# Substitutions in a minibinder for an OmpR/PhoB-type protein

The target is an OmpR/PhoB-type domain-containing protein from Yersiniaceae.

Target sequence: MDVTSQFKYVAARITKAGESGLLLFGYIINDEYQVDIKSSSVIKLYNTIEYPHQGEERFTNYLRLRETMLRLLTYLLAHASCGYVSNQELLVQVWENHNLSSSTTRLTQVISELKARLSKIGIADDFIKSSRGKGYTLRGASVTPLYIKKI

Starting binder: ERYLLITELGDRAVAQLLQYDADNRVRIARLVADNPDSDDPEPVFEAIDPDGEVATFARIRLSEALPRVDLDDPEEVLAALLAAYDQYFGGR

A model of the two together, with the target as the first chain:
């Protein structure tokens, strides 16, 4: 029996743009953190060098995000890795296009909360960078999208 | 629901299995190559099992627990990952 017949979906890191039938599943941040859209979670993947201990240990290496916050994070991951995404674009794409009211104050509050939650699992304070008049960027971070293909 | 991810996380990660419960909470199991530059990299099973705001992280060398795994053979990698997953999570 084919081992893959036990799985609903098979995903791979895919570098070819435009391949049909692929659905965005998540992201890898700095080769260390995995964003899982289905579970609304960000998970620290331990590196053997950074965690030489063998056995079981409990860590704060897992975090779930509410829908609006996950949408904000994934939009930044998709669009802000090489440059800035403006406040107005975020207000439209994260709130208004999803039938939610928005404001610059609300955006600032959610960004601040998101940064605090990501910091609890070890993502640096400056991962999400801001500049007055430009918006937000993730410049300097490595961001790799994860796609799935239904099997 | 089970999802198989074949991802490259640096030189080490070979495969991931994700299993979701009814609330979309995820368990993650990985098969990684410890010392991947050697002629005979050691397979290591890693598991992440969320429980509220924290997770249990487990790391187990498979060479002591399972038959030898050819990390360049995708079918052997998948079979080893599934066997280790079932052994680790089967009593939890």
């Amino acid at each position: 029996m084919d081992v893959t017949s036990q799985f609903k979906y098979v995903a791979a890191r895919i570098t070819k743009a435009g391949e049909s039938g692929l659905l965005l599943f998540g992201y890898i941040i700095n080769d260390e953190y995995q964003v899982d859209i289905k579970s609304s979670s960000v998970i620290k993947l331990y590196n053997t060098i950074e965690y030489p201990h063998q056995g079981e240990e409990r860590f704060t290496n897992y975090l779930r995000l509410r829908e609006t916050m996950l949408r904000l994070l994934t939009y930044l991951l998709a669009h802000a890795s090489c440059g800035y995404v403006s406040n107005q674009e975020l207000l439209v794409q994260v709130w208004e296009n999803h039938n939610l009211s928005s404001s610059t104050t609300r955006l600032t509050q959610v960004i601040s909360e998101l940064k605090a939650r990501l910091s609890k699992i070890g993502i640096a304070d400056d991962f999400i960078k801001s500049s007055r008049g430009k918006g937000y960027t993730l410049r300097g971070a490595s961001v790799t999208p994860l796609y799935i293909k239904k099997i | 629901e089970r999802y198989l991810l074949i991802t490259e996380l640096g030189d080490r990660a070979v495969a991931q299995l994700l299993q979701y419960d009814a609330d979309n909470r995820v368990r993650i199991a990985r098969l990684v190559a410890d010392n991947p530059d050697s002629d005979d990299p050691e397979p290591v099973f890693e598991a992440i099992d969320p429980d509220g705001e924290v997770a249990t992280f487990a790391r187990i060398r498979l060479s002591e627990a399972l038959p030898r795994v050819d990390l360049d053979d995708p079918e052997e990698v998948l079979a080893a990952l599934l066997a280790a997953y079932d052994q680790y999570f089967g009593g939890r």

All structures and effects on binding described here are computed, and none has been tested experimentally.

## E8A/Q16L/R59H

In the starting binder, our first baseline, Q16 hydrogen-bonds to target Q34, while E8 and R59 make backbone hydrogen bonds with target R13 and G55. Is the E8A/Q16L/R59H variant a stronger binder?

No, it is predicted to be much weaker, with no reliable placement on the target. Leucine cannot reproduce glutamine's hydrogen bond, which may contribute.

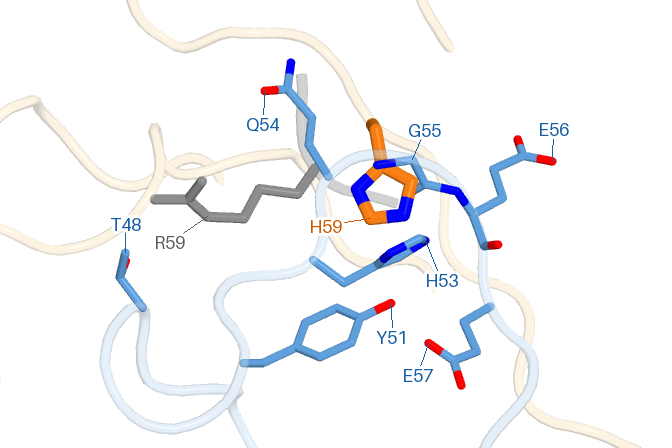
R59H overlaid on the baseline near target G55 and E57, with the old side chain gray, the new one orange and target residues blue. Dashes in these pictures mark polar contacts in a single prediction; the text goes by what most predictions agree on, which may be fewer bonds.

## E1L/E46R/A58L

Binder E1 touches target K8 and forms a salt bridge with target K38. Binder E46 grazes target Y46, and A58 grazes target G55 and E56. Is E1L/E46R/A58L better, worse or equivalent?

Far worse, by prediction, and its position is uncertain. Losing the salt bridge or crowding position 58 could be responsible.

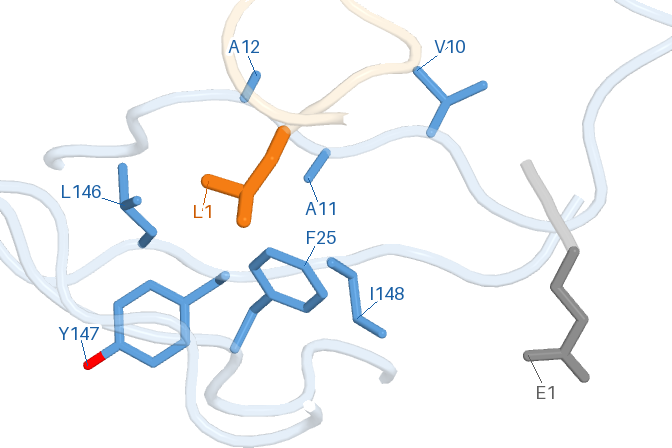
E1L overlaid on the baseline near target V10, F25 and I148.

## L9M/R25K/R61Y

Binder L9 rests against target I28, R25 sits near the like-charged target R64, and R61 touches target Q54. After L9M/R25K/R61Y, how well does the binder bind?

Probably less well, the prediction says. M9 keeps its contact, K25 brushes target Y62 and R64, and Y61 adds a backbone hydrogen bond with target Q54. These contacts don't explain the decline.

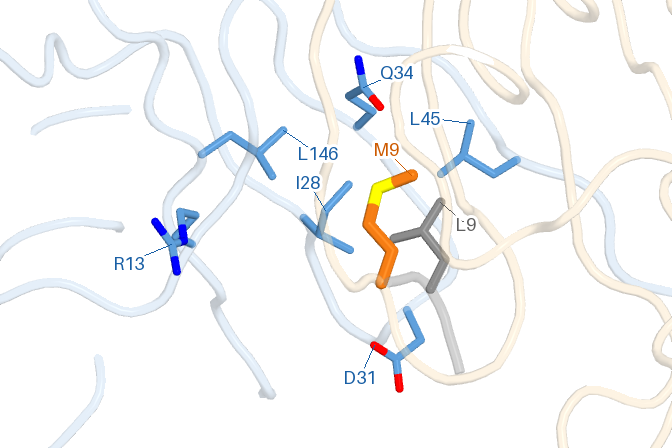
L9M beside target I28 and D31.

## E8D/V54T/F57L

Binder E8 has its backbone bond with target R13, and V54 lightly touches the region around target R58. Binder F57 lies against target Y46, Y51 and F59 and pairs backbones with target E57. What is the verdict on E8D/V54T/F57L?

Favorable: predicted binding goes up, and this becomes the baseline. The binder shifts, with D8 pairing backbones with target K8 and T54 meeting target R58. L57 keeps the backbone bond and the contact with target F59, while binder R30 gains a hydrogen bond to the backbone of target K44. Shorter side chains at 8 and 57 may let the strands settle differently, though no substitution is isolated.

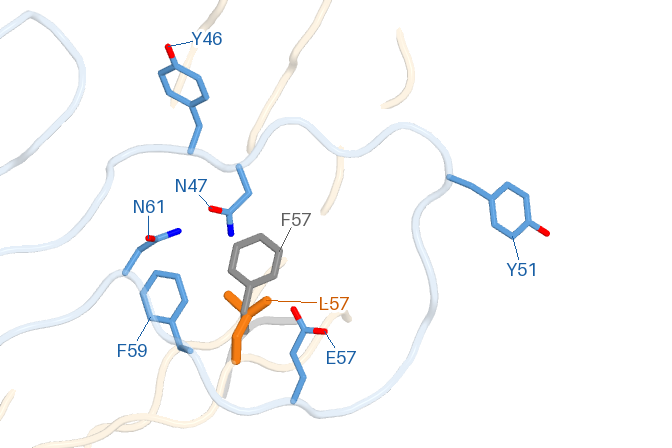
F57L among target Y46, Y51, E57 and F59.

## Q16R/I28N/E53R

Binder Q16 bonds to target Q34, binder I28 skims target I43, and E53 forms a salt bridge with target R117. Would Q16R/I28N/E53R strengthen binding?

No, it is expected to weaken sharply, and no dependable complex emerges. The charge reversal at 53 could turn attraction into repulsion, and arginine may fit poorly at 16.

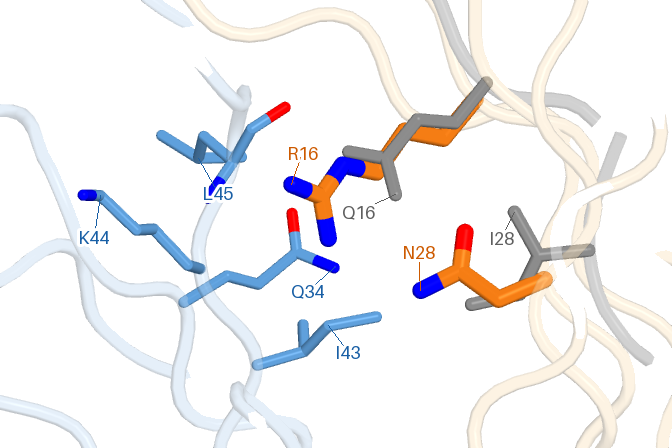
Q16R and I28N overlaid on the baseline near target Q34 and I43.

## L4W/V26N/R92N

Binder L4 pairs backbones with target A12 and touches target I14. V26 sits against target S39, and R92 forms a salt bridge with target E56. Is L4W/V26N/R92N a stronger binder?

No, it is modeled as far weaker. N26 gains hydrogen bonds to target D36 and S39, but W4 makes only glancing contact, N92 loses the salt bridge, and binder Y88 no longer lies against target E56. The losses apparently outweigh the new bonds.

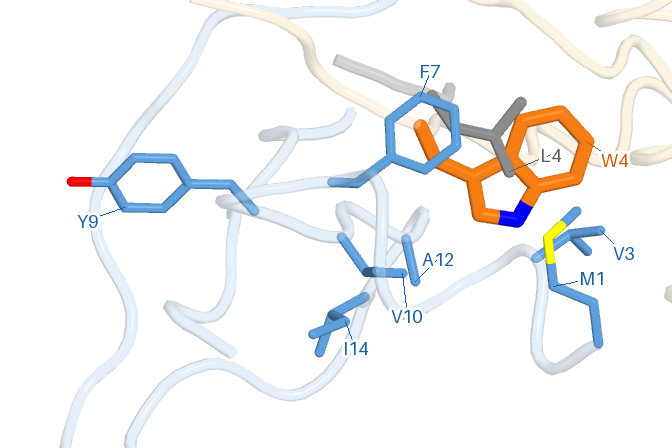
L4W near target Y9, V10, A12 and I14.

## L4H/Y20E/A58V

Binder Y20 nestles among target F25, D36, K38 and S39, hydrogen-bonding to that aspartate. L4 contacts target A12 and I14, and A58 grazes target G55 and E56. Does L4H/Y20E/A58V come out better, worse or the same?

Much worse in the prediction, with no convincing binding arrangement. One plausible cause is that Y20E removes a well-surrounded ring and puts negative charge beside target D36.

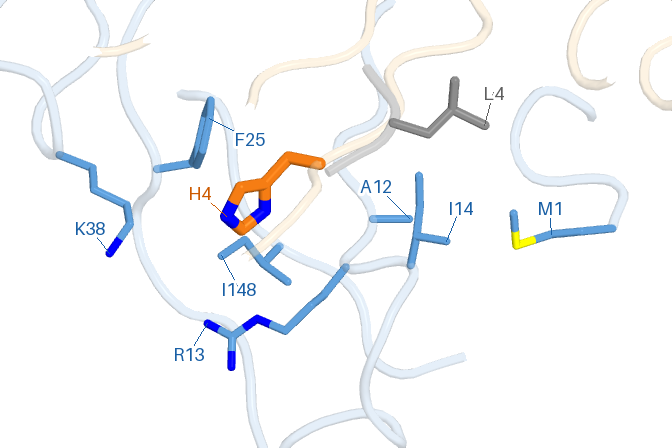
L4H overlaid on the baseline near target A12 and I14.

## T7V/Q19A/L82R

Binder T7 touches target Y9, while Q19 and L82 have no consistent target partner. How well does the binder hold on after T7V/Q19A/L82R?

Better than before, by prediction, so this becomes the baseline. V7 only brushes target I28 and L45, and A19 and R82 make no lasting contact. Elsewhere, binder G52 gains a backbone hydrogen bond with target Y62, and binder R25 no longer sits close to target R64. The benefit may therefore be indirect, including relief of charge repulsion.

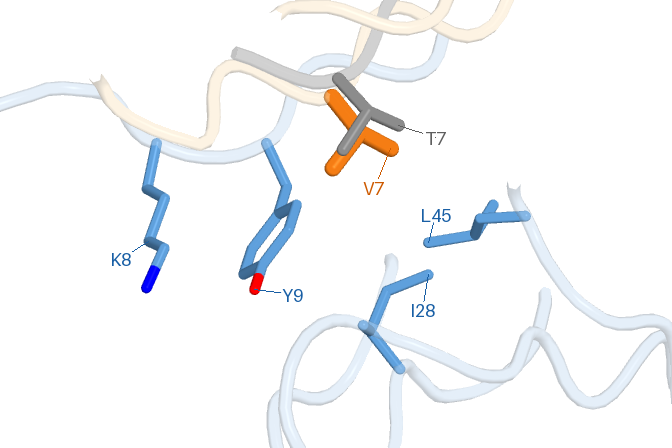
T7V near target Y9, I28 and L45.

## Y3N/P50A/L57R

Binder Y3 lies against target F25, K38 and I148, P50 against target Y62, and L57 against target E57 and F59. How should we judge Y3N/P50A/L57R?

Very unfavorably: computed binding drops steeply, and the binder's placement is unresolved. Each substitution shrinks or charges a side chain that meets an aromatic ring, probably costing hydrophobic contact.

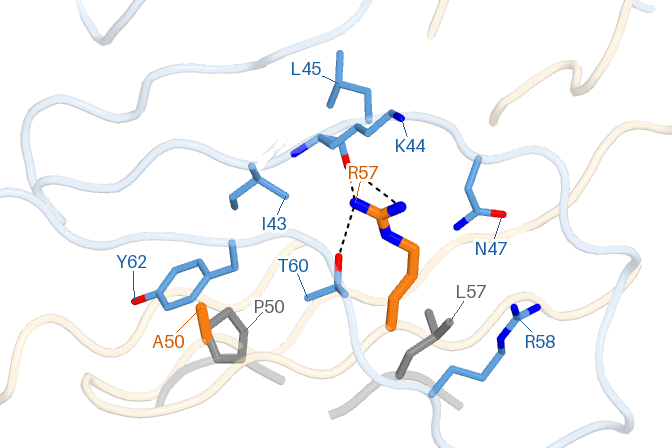
L57R and P50A with target L45, R58 and Y62.

## N24D/V26Q/G52M

Binder N24 hydrogen-bonds to target K38, V26 touches target S39, and the G52 backbone bonds to target Y62. If the binder carried N24D/V26Q/G52M, would binding get stronger?

No, it is predicted to weaken greatly, leaving no trustworthy structure to inspect. The loop may need glycine's flexibility, and glutamine may suit position 26 poorly.

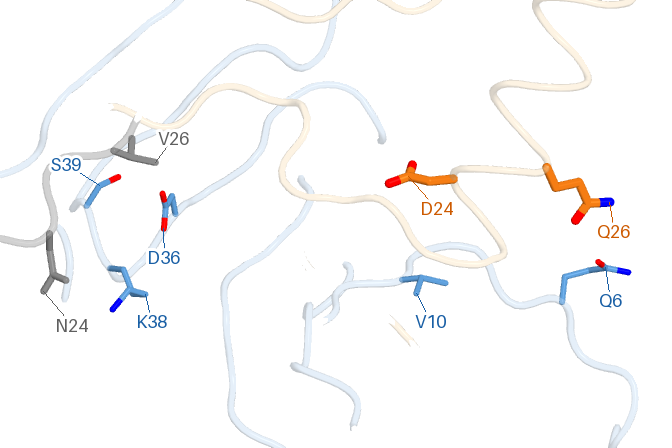
N24D and V26Q overlaid on the baseline near target D36, K38 and S39.

## V32I/P50S/R61E

Binder V32 touches target Y46, P50 touches target Y62, and R61 hydrogen-bonds to target H53. Does V32I/P50S/R61E make a stronger binder?

Yes, it is predicted to be stronger and becomes the baseline. I32 stays against target Y46, and S50 keeps the contact with target Y62 while adding a hydrogen bond. E61 has no steady partner, and salt bridges to target R117 and E57 disappear. The new bond and isoleucine's extra bulk may more than compensate.

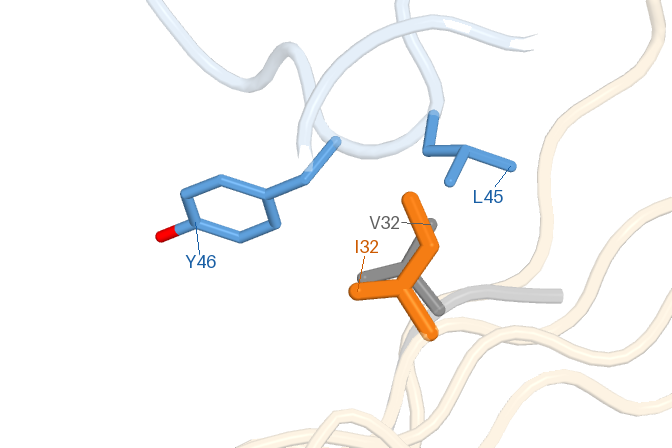
V32I beside target L45 and Y46.

## S50R/T56L/L57E

Binder S50 bonds to target Y62, T56 skims target E56, E57 and F59, and L57 pairs backbones with target E57 while touching target F59. Is S50R/T56L/L57E better, worse or equivalent?

Far worse, as modeled. The binder shifts, R50 loses the hydrogen bond, and L56 has no stable contact. The binder's new E57 bonds to target Y51 and gives up leucine's contacts. Together with L57R, this suggests that charge is unwelcome at 57.

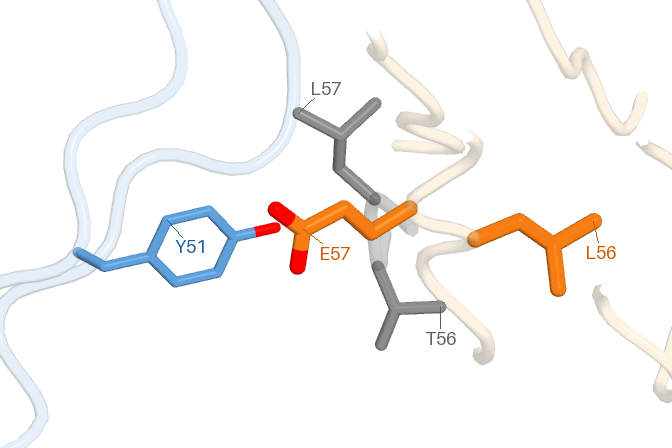
L57E and T56L with target Y51, the baseline binder overlaid on the variant.

## R12V/G52W/L71E

Binder R12 leans on target Y46, G52 bonds to target Y62, and L71 has no regular target contact. How well does R12V/G52W/L71E bind?

Much less well, according to the prediction. V12 still meets target Y46, but the binder moves, losing the hydrogen bonds from positions 50 and 52 to target Y62 and from A55 to target F59. As with G52M, bulk in place of glycine may distort the loop.

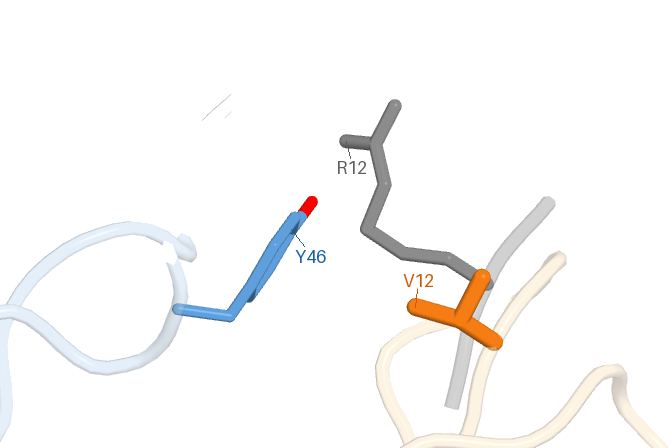
R12V beside target Y46.

## L4M/L9M/R30Y

Binder L4 grazes target V10, L9 touches target D31, and R30 hydrogen-bonds to the backbone of target K44 and L45. What verdict does L4M/L9M/R30Y earn?

Strongly unfavorable: predicted binding falls a long way. In a shifted complex, M4 pairs backbones with target A11 and M9 also reaches target I28, but binder I6 loses its pairing with target V10. Y30 touches target L45 without arginine's hydrogen bonds, which may have helped position the binder.

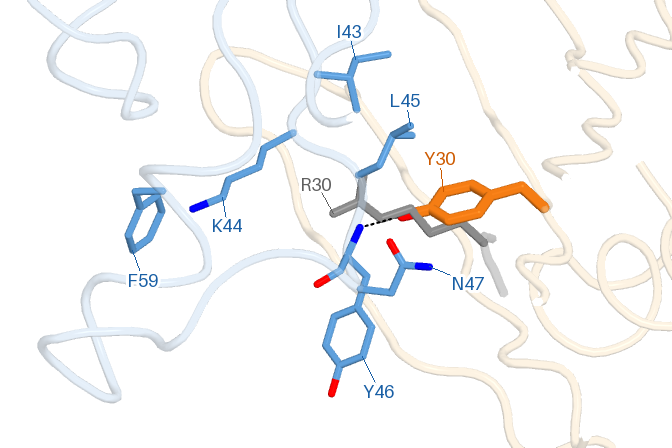
R30Y near target K44, L45 and Y46.

## D8E/S50P/R82L

Binder S50 bonds to target Y62, while D8 and R82 currently lack steady partners. Would restoring the starting residues with D8E/S50P/R82L strengthen binding?

No, it is expected to weaken. E8 and L82 brush target R13 and Q6, and P50 meets target Y62 without a hydrogen bond. Some hydrophobic contacts appear elsewhere, but binder I6 loses its pairing with target V10. The lost bonds may matter more than the added packing.

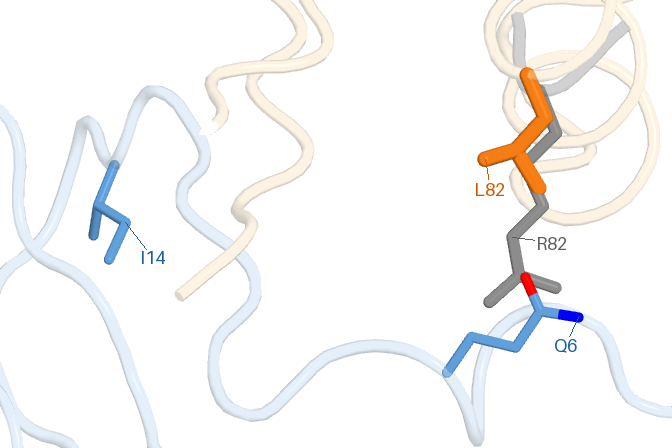
R82L near target Q6 and I14.

## L4A/I32M/A58G

Binder L4 grazes target V10, I32 rests on target Y46, and A58 on target E56. Is L4A/I32M/A58G a stronger binder?

No, it is computed to be much weaker. A4 pairs backbones with target A11 and M32 keeps its contact, but G58 only skims target Y51. Binder N24 and V26 also let go of target K38 and S39, suggesting that the disturbance spreads beyond the substituted sites.

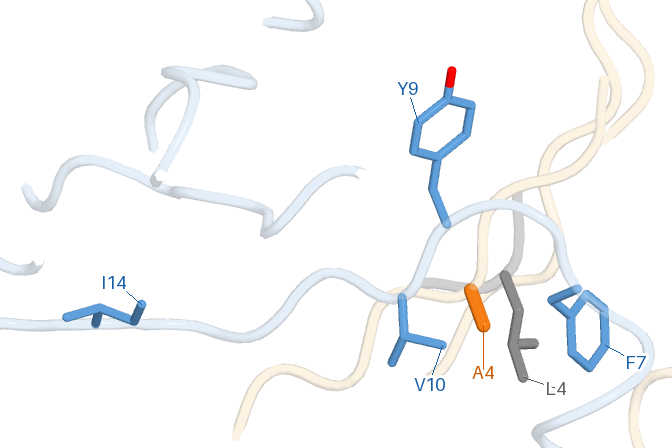
L4A near target F7, Y9 and V10.

## R2Y/A58N/E61H

Binder A58 touches target E56, while R2 and E61 make no consistent contact. Is R2Y/A58N/E61H better, worse or about equal?

Worse, by prediction. Y2, N58 and H61 meet target F7, G55 and Q54 respectively, yet binder S50 loses its hydrogen bond to target Y62. That loss may outweigh the new contacts.

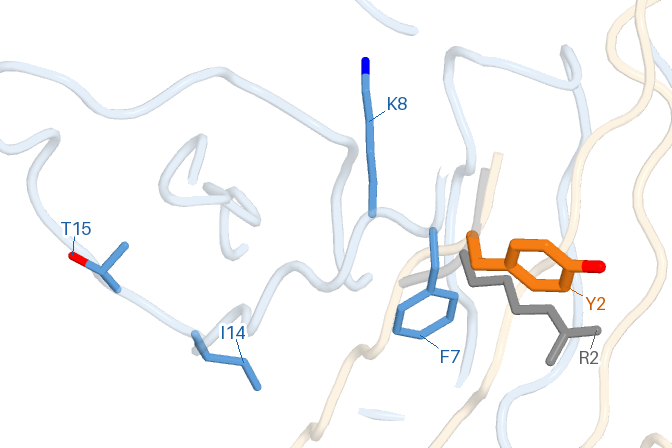
R2Y near target F7 and K8.

## I32V/E61R/D72R

Binder I32 lies against target Y46, while E61 and D72 have no steady target partner. After I32V/E61R/D72R, how well does the binder bind?

Far less well, the prediction says, and its placement becomes unreliable. V32 and R61 both occur in earlier baselines, which casts suspicion on D72R or the combined gain in positive charge. The contacts don't settle the matter.

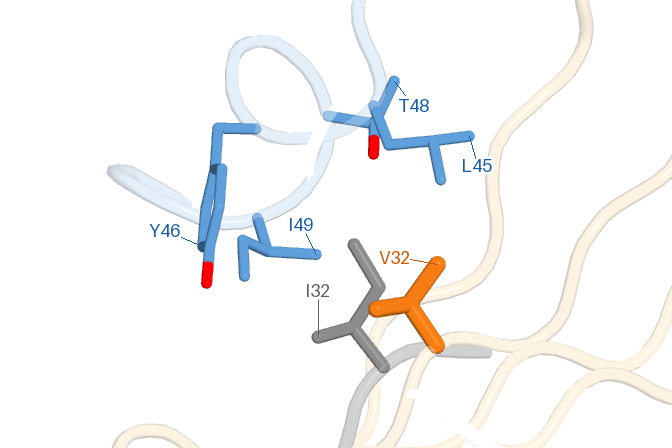
I32V near target L45 and Y46.

## The resulting design

The best design combines E8D/V54T/F57L, T7V/Q19A/L82R and V32I/P50S/R61E. It is predicted to bind far better than the start, with a confidently modeled interface.

Final sequence: ERYLLIVDLGDRAVAQLLAYDADNRVRIARLIADNPDSDDPEPVFEAIDSDGETATLARIELSEALPRVDLDDPEEVLAALRAAYDQYFGGR

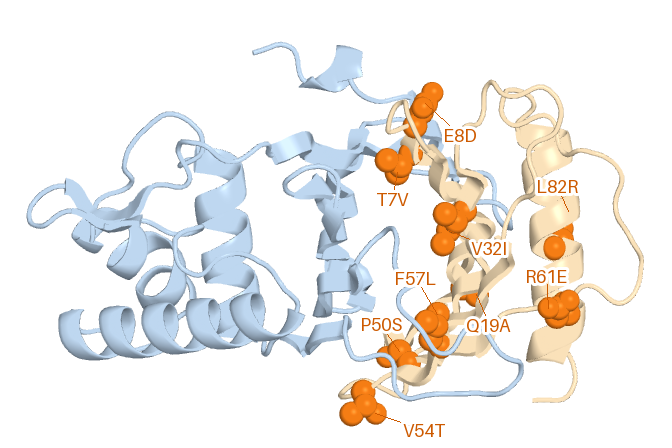
The final complex, with the target pale blue, the binder pale orange and side chains that differ from the start as orange spheres.

## What this target wants from a binder

The predictions favor binder strands that pair with the target's backbone: I6 with target V10, A55 with target F59, and L57 with target E57. Side-chain preferences are less certain, because the substitutions always come in groups.

For packing, the favored binder has tyrosines at 3 and 20 against target F25 and K38, and aliphatic residues at 26, 32 and 57 against target S39, Y46 and F59. Near target Y62, the predictions favor a small hydrogen-bonding serine at 50 and glycine at 52.

The favored polar contacts are E1 and N24 with target K38, Q16 with target Q34, Y20 with target D36, R30 with the backbone of target K44 and L45, and Y88 and R92 with target E56.

The predictions argue against charge at binder position 57, bulk at 52, polar amides at 26 and loss of the rings at 3 and 20. Every variant that replaces binder L4 or A58 also fares worse. New contacts alone are a poor guide, since several variants gain them while predicted binding falls.